# Shaping a minibinder for a fungal glutaredoxin

The target is a glutaredoxin domain-containing protein from Ascomycota, possibly just one domain of it. Its site combines a cysteine-containing loop with nearby helices, and the binder is a 64-residue miniprotein.

Target sequence: MSAVKTKVESIIADHCVVVFSKSYCSYSRASKALLTELGIPFFALELDQIEDGAAIQYALQDITRQRTVPNIFIGKKHIGGNSDLQARKAELPALLRAAEALKANA

Starting binder: QPPIPMTEQEEENMLRHYRRVLREGRALGSAEAVRRALRYYFTPAELRELPAVRRRAARRAAAQ

In silico complex, binder last:
Amino acid sequence: MSAVKTKVESIIADHCVVVFSKSYCSYSRASKALLTELGIPFFALELDQIEDGAAIQYALQDITRQRTVPNIFIGKKHIGGNSDLQARKAELPALLRAAEALKANA
Amino acid sequence: QPPIPMTEQEEENMLRHYRRVLREGRALGSAEAVRRALRYYFTPAELRELPAVRRRAARRAAAQ
């Protein structure tokens, strides 16, 4: 198991909502905008701006089978990309509440 | 396709990333490696927009 893969798993475990992102990506921006609209706090990591961003993207592909950003997790569950998040807009407040409950009981 | 146009700062971030990918791909020593890296990190839409993004950035730099 790689140190980068362990780092990715730690980030996913430490935050109820995680958006792996690129700072200039329009789809990443759309996902962040939806979460902000709903008042849902999230942790975003801008892979284009960090030294190990490429390694993280490869680790995400290995873990999730998804190469692209945004790459979104809620309550440790892989949601997918922007289209997946948008499709589940009505569910997102409940998904957040479940993620918060899970984290409080861990 | 994107719901919001890129800001000037986002364009600069994109170009910084593009230059890094080019540098890393060239270090592998083949044009195919560069093309593969670009297609990995950038969507087709981003690749189509790069020439215009580069031109706008050059104009901003010349104006400063």

On the target, the loop from Lys22 to Cys25 leads into a helix bearing Ser26, Tyr27 and Arg29. The site also takes in Asp48, Ala54, Gln57, Tyr58 and Arg67.

Each step mutates the best design so far, called the reference. All structures and outcomes here are computed predictions, not measurements.

## Around the interface

Problem: Is the variant with valine in place of Met6 an improvement over the reference?

Solution: No, it is predicted to be on par, so Met6 stays. Methionine only grazes target Tyr24 and Arg29. Valine rests against Arg29, but binder Ile4 loses its contacts with that arginine, perhaps an even trade.

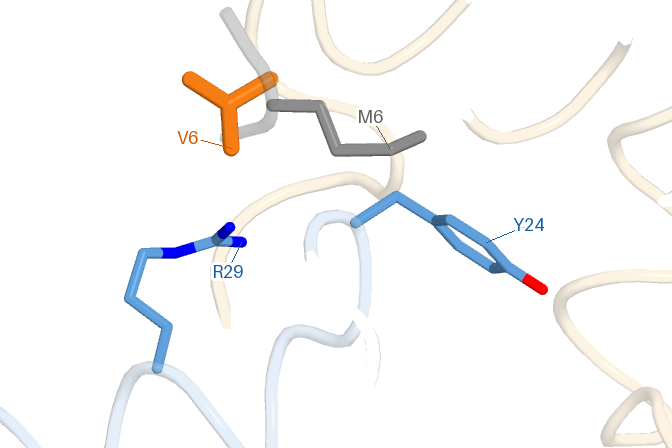
Valine (orange) in place of Met6 (gray), with target Tyr24 and Arg29 (blue). Each close-up shows one of several predicted models, with close polar atoms joined by dashes; the text goes by what most predictions agree on, which may be fewer bonds.

Problem: What is the expected affinity change with valine in place of Glu46?

Solution: A decrease. Glu46, in the binder's third helix, forms a salt bridge with target Lys22 and lies against target Tyr24. The short, uncharged valine keeps neither contact, which probably explains the loss.

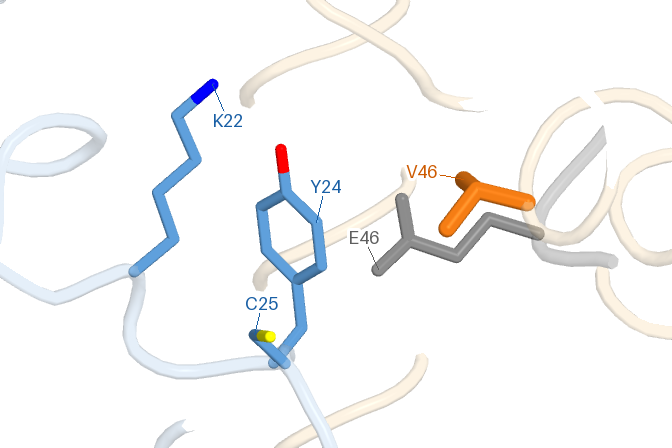
Valine in place of Glu46, with target Lys22, Tyr24 and Cys25.

Problem: What would you expect alanine in place of Tyr40 to do to binding, if anything?

Solution: Probably strengthen it, and this variant becomes the reference. Tyr40, in the second helix, touches target Gln57, Tyr58 and Arg67 and hydrogen-bonds to Gln61. Alanine keeps only a backbone hydrogen bond to Arg67. The pose shifts, however, and binder Ile4 moves from target Arg29 to Ser26 and Tyr27. The ring may have been holding the binder away from a better fit.

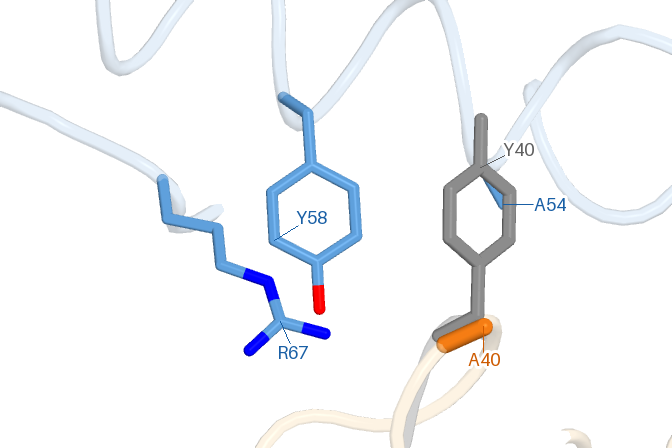
Alanine in place of Tyr40, with the old binder laid onto the new pose beside target Ala54, Tyr58 and Arg67.

Problem: Does the variant with phenylalanine in place of Tyr41 bind more tightly than the reference?

Solution: No, predicted binding is weaker. Both residues touch target Ala54 and make a backbone hydrogen bond to target Lys22, although binder Glu46 loses its packing against that lysine. Only a hydroxyl is removed, so polarity may matter at this second-helix position, but its own contacts don't explain the result.

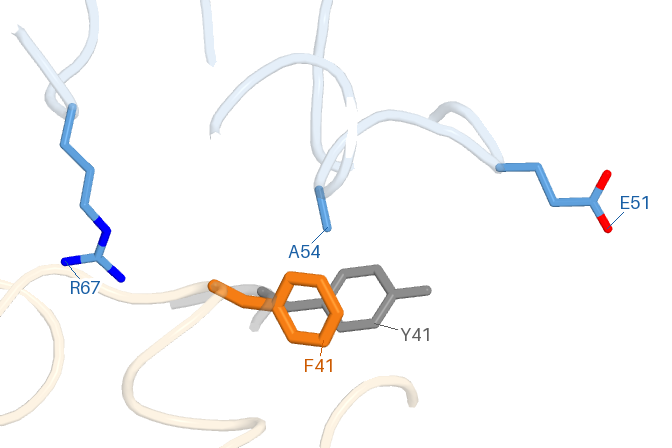
Phenylalanine in place of Tyr41, with target Glu51, Ala54 and Arg67.

## The binder's N-terminal end

Problem: Is arginine in place of Glu10 an improvement over the reference?

Solution: No, the prediction is a large setback. Glu10, in the first helix, sits against target Tyr24 and Arg29 and forms a salt bridge with the latter. With arginine, the binder cannot be placed reliably, plausibly because two positive charges would face each other.

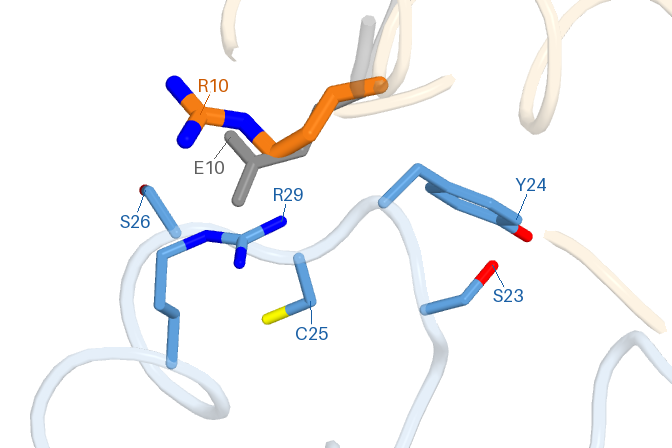
Arginine in place of Glu10, with target residues including Tyr24 and Arg29.

Problem: How is affinity expected to change with aspartate in place of Pro5?

Solution: It is predicted to fall sharply. The backbone hydrogen bond to target Arg29 survives, but binder Ile4 lets go of target Tyr27, and binder Phe42 loses its backbone bond to target Arg67. Proline restricts backbone motion, so it may keep this loop in shape.

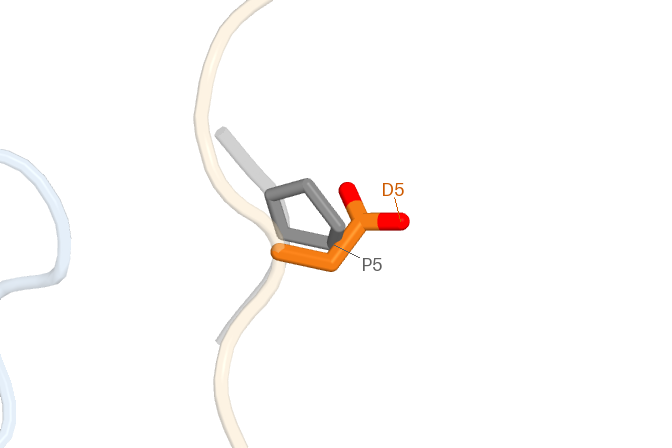
Aspartate in place of Pro5, with no target residue near enough to draw.

Problem: What, if anything, should glutamine in place of Pro2 do to predicted binding?

Solution: Probably weaken it. Either residue only brushes target Tyr27. Binder Asn13 gains contact with target Tyr24, but Ile4 again loses its backbone bond to target Tyr27, suggesting that this proline also steadies the loop.

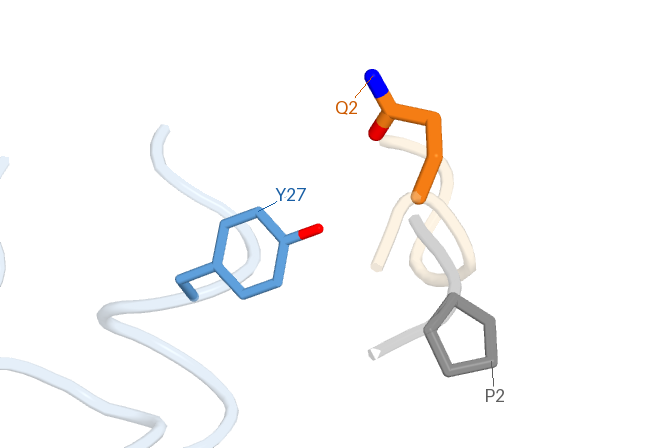
Glutamine in place of Pro2, with target Tyr27.

Problem: Does threonine in place of Ile4 make the binder hold more tightly?

Solution: No, modelled binding is weaker. Isoleucine nestles against target Ser26 and Tyr27, with backbone hydrogen bonds to both. Threonine bonds to target Arg29 instead, leaving binder Pro3 to cover that pair. A smaller, polar side chain seems less able to seat the loop there.

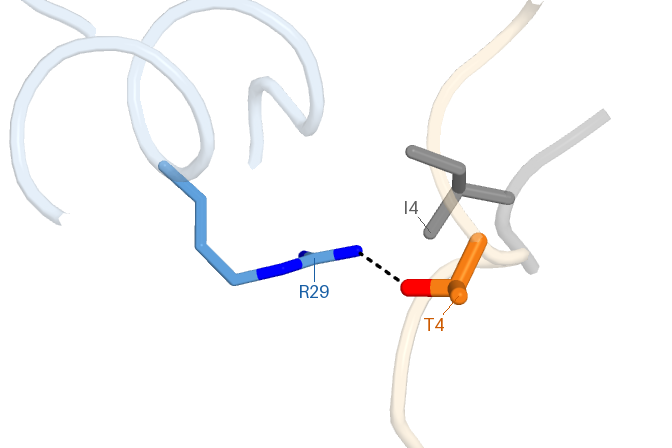
Threonine in place of Ile4, with the old binder laid onto the new pose beside target Arg29.

## Around target Lys22 and Tyr24

Problem: Does asparagine in place of Glu46 improve on the reference?

Solution: No, it is predicted to be far worse. Asparagine loses the salt bridge to target Lys22 and finds no lasting contact. Backbone bonds to target Tyr27, Tyr58 and Arg67 also go. Polarity alone apparently cannot replace the negative charge.

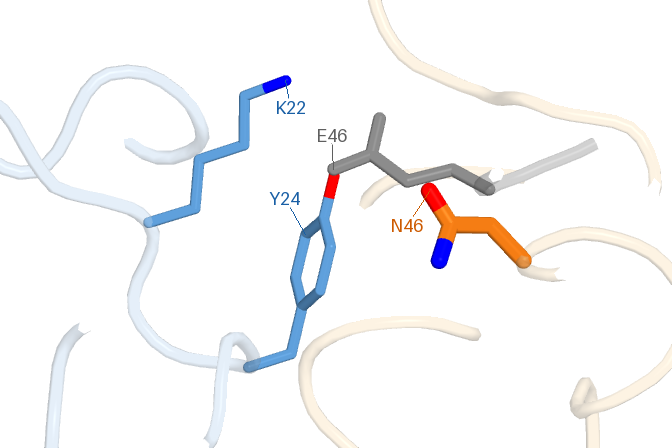
Asparagine in place of Glu46, with target Lys22 and Tyr24.

Problem: What is the expected affinity change with tryptophan in place of Ile4, valine in place of Glu10 and asparagine in place of Arg20?

Solution: A large decrease, with no dependable pose. In the reference, Ile4 holds target Ser26 and Tyr27, Glu10 pairs with target Arg29, and Arg20 hydrogen-bonds to the backbone of target Asp48. All three change together, so no single mutation can be blamed.

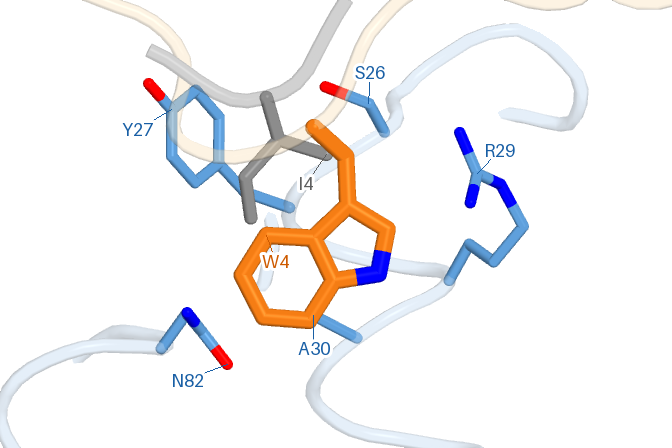
Tryptophan in place of Ile4, with the variant laid onto the earlier pose near target Ser26, Tyr27 and Arg29.

Problem: What would you expect leucine in place of Met14 to do to binding strength?

Solution: Probably weaken it. Both first-helix side chains lie against target Tyr24, and binder Asn13 even gains contact with that ring, so the contacts offer no explanation. Flexible methionine may simply fit the ring better than branched leucine.

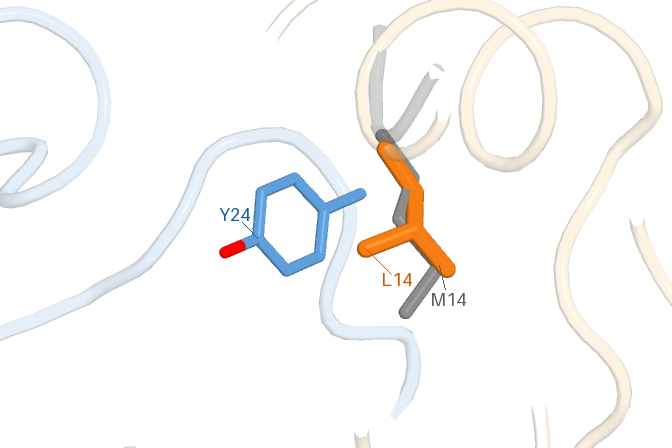
Leucine in place of Met14, with target Tyr24.

Problem: With methionine in place of Glu46, is binding tighter than in the reference?

Solution: No, it is computed to be much weaker. Methionine reaches target Tyr24 but cannot form the salt bridge with Lys22. Despite some new contacts elsewhere, backbone bonds to target Tyr27, Tyr58 and Arg67 disappear. As with valine and asparagine, the missing charge is the likely cause.

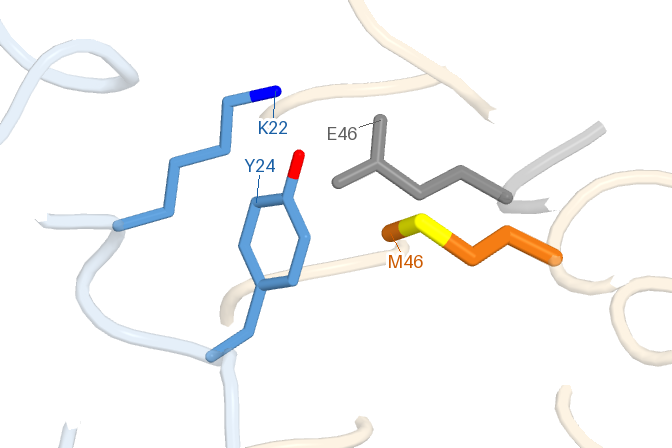
Methionine in place of Glu46, with target Lys22 and Tyr24.

## The second helix and the loop beyond it

Problem: Is asparagine in place of Tyr41 an improvement over the reference?

Solution: Yes, a predicted improvement, and it joins Ala40 in the new reference. Asparagine keeps the backbone bond to target Lys22 and gives up contact with Ala54. Binder Asn13 now meets target Tyr24, while binder Arg39 and Ala40 lose backbone bonds to target Tyr58 and Arg67, respectively. Taken with the phenylalanine result, this suggests that a polar group matters more here than a ring.

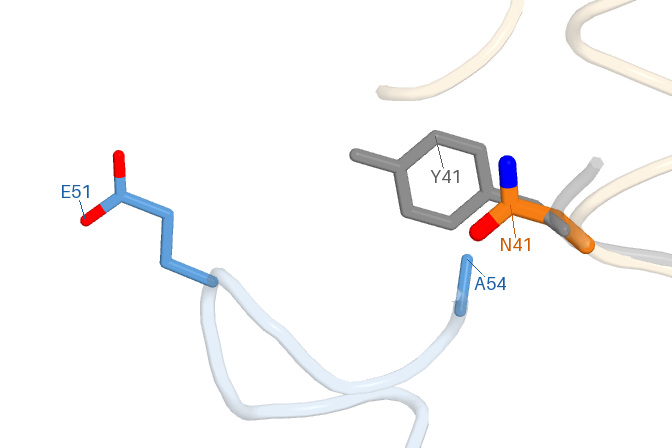
Asparagine in place of Tyr41, with target Glu51 and Ala54.

Problem: What affinity change is expected from tyrosine in place of both Ile4 and Phe42, plus lysine in place of Glu46?

Solution: A steep drop, and the binder's placement becomes uncertain. The reference uses Ile4 at target Ser26 and Tyr27, the Phe42 backbone at target Arg67, and Glu46 at target Lys22. Repulsion between the two lysines is plausible, but this step cannot separate it from the effects of the tyrosines.

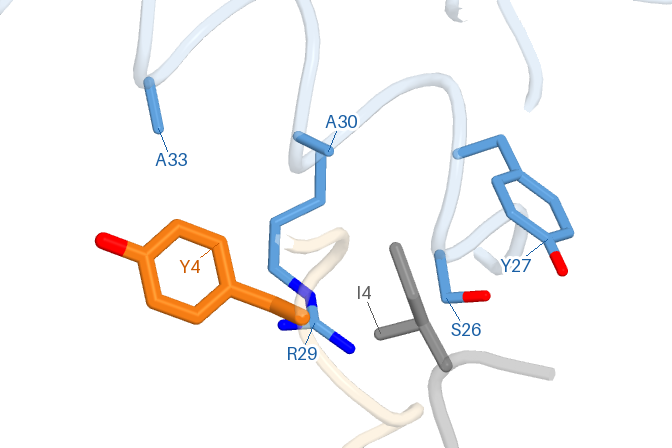
Tyrosine in place of Ile4, with the variant laid onto the earlier pose near target Ser26, Tyr27 and Arg29.

Problem: What would you expect lysine in place of Arg39 to do to binding?

Solution: Probably nothing, so Arg39 stays. Both residues make a backbone hydrogen bond to target Arg67, and lysine adds one to target Tyr58. A swap that preserves charge likely matters little where contact runs through the backbone.

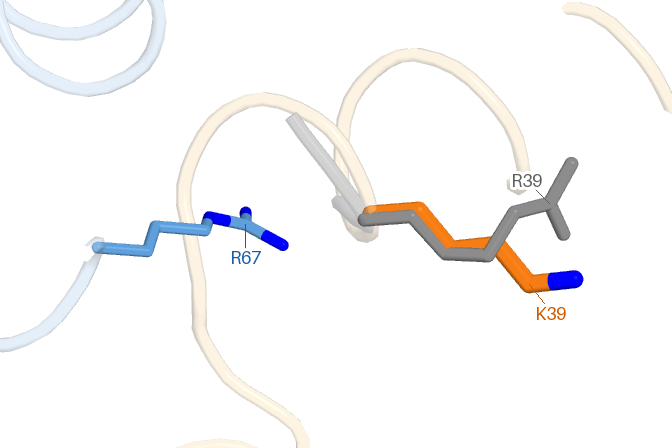
Lysine in place of Arg39, with target Arg67.

Problem: Does the variant with alanine in place of His17, arginine in place of Ala40 and serine in place of Ala57 bind more tightly than the reference?

Solution: Yes, it is predicted to bind more tightly, and all three mutations are kept. His17, in the first helix, hydrogen-bonds to target Tyr24 and presses against it and Asp48, whereas alanine only skims them. Arg40 settles against target Ala54, which Ala40 hardly reaches. Binder position 57, in the third helix, makes no stable contact either way. Elsewhere, binder Asn13 gains packing and a hydrogen bond at target Ser23, and binder Phe42 meets target Tyr24. The credit belongs to the combination.

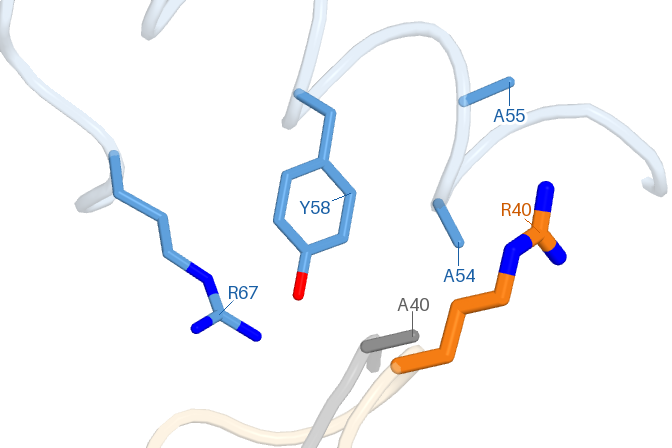
Arginine in place of Ala40, with target Ala54, Ala55, Tyr58 and Arg67.

## The whole interface

This last variant is the best overall and is predicted to be far better than the start. It carries Ala17, Arg40, Asn41 and Ser57.

Final binder: QPPIPMTEQEEENMLRAYRRVLREGRALGSAEAVRRALRRNFTPAELRELPAVRRRSARRAAAQ

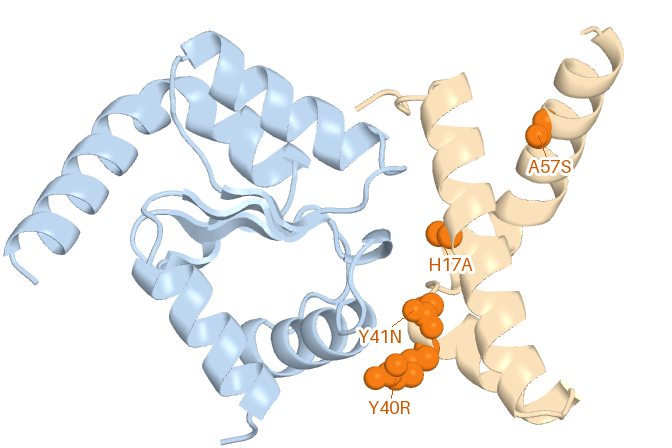
The final complex, with the target pale blue, the binder pale orange and side chains that differ from the start as orange spheres.

The predictions favor two acidic anchors on the binder: Glu10 facing target Arg29, and Glu46 facing target Lys22. These glutamates surround target Tyr24 together with polar Asn13, flexible Met14 and aromatic Phe42. In the binder's opening loop, they favor hydrophobic Ile4 against target Ser26 and Tyr27, with prolines at positions 2 and 5. Binder Arg20 reaches the backbone of target Asp48, though it is never tested alone.

In the second helix, position 39 accepts arginine or lysine, position 40 does better with alanine than tyrosine and takes arginine in the final combination, and position 41 prefers small, polar asparagine. The predictions argue against neutralizing or reversing the acidic anchors, replacing the loop's Pro2, Ile4 or Pro5, and putting leucine at position 14 or phenylalanine at position 41.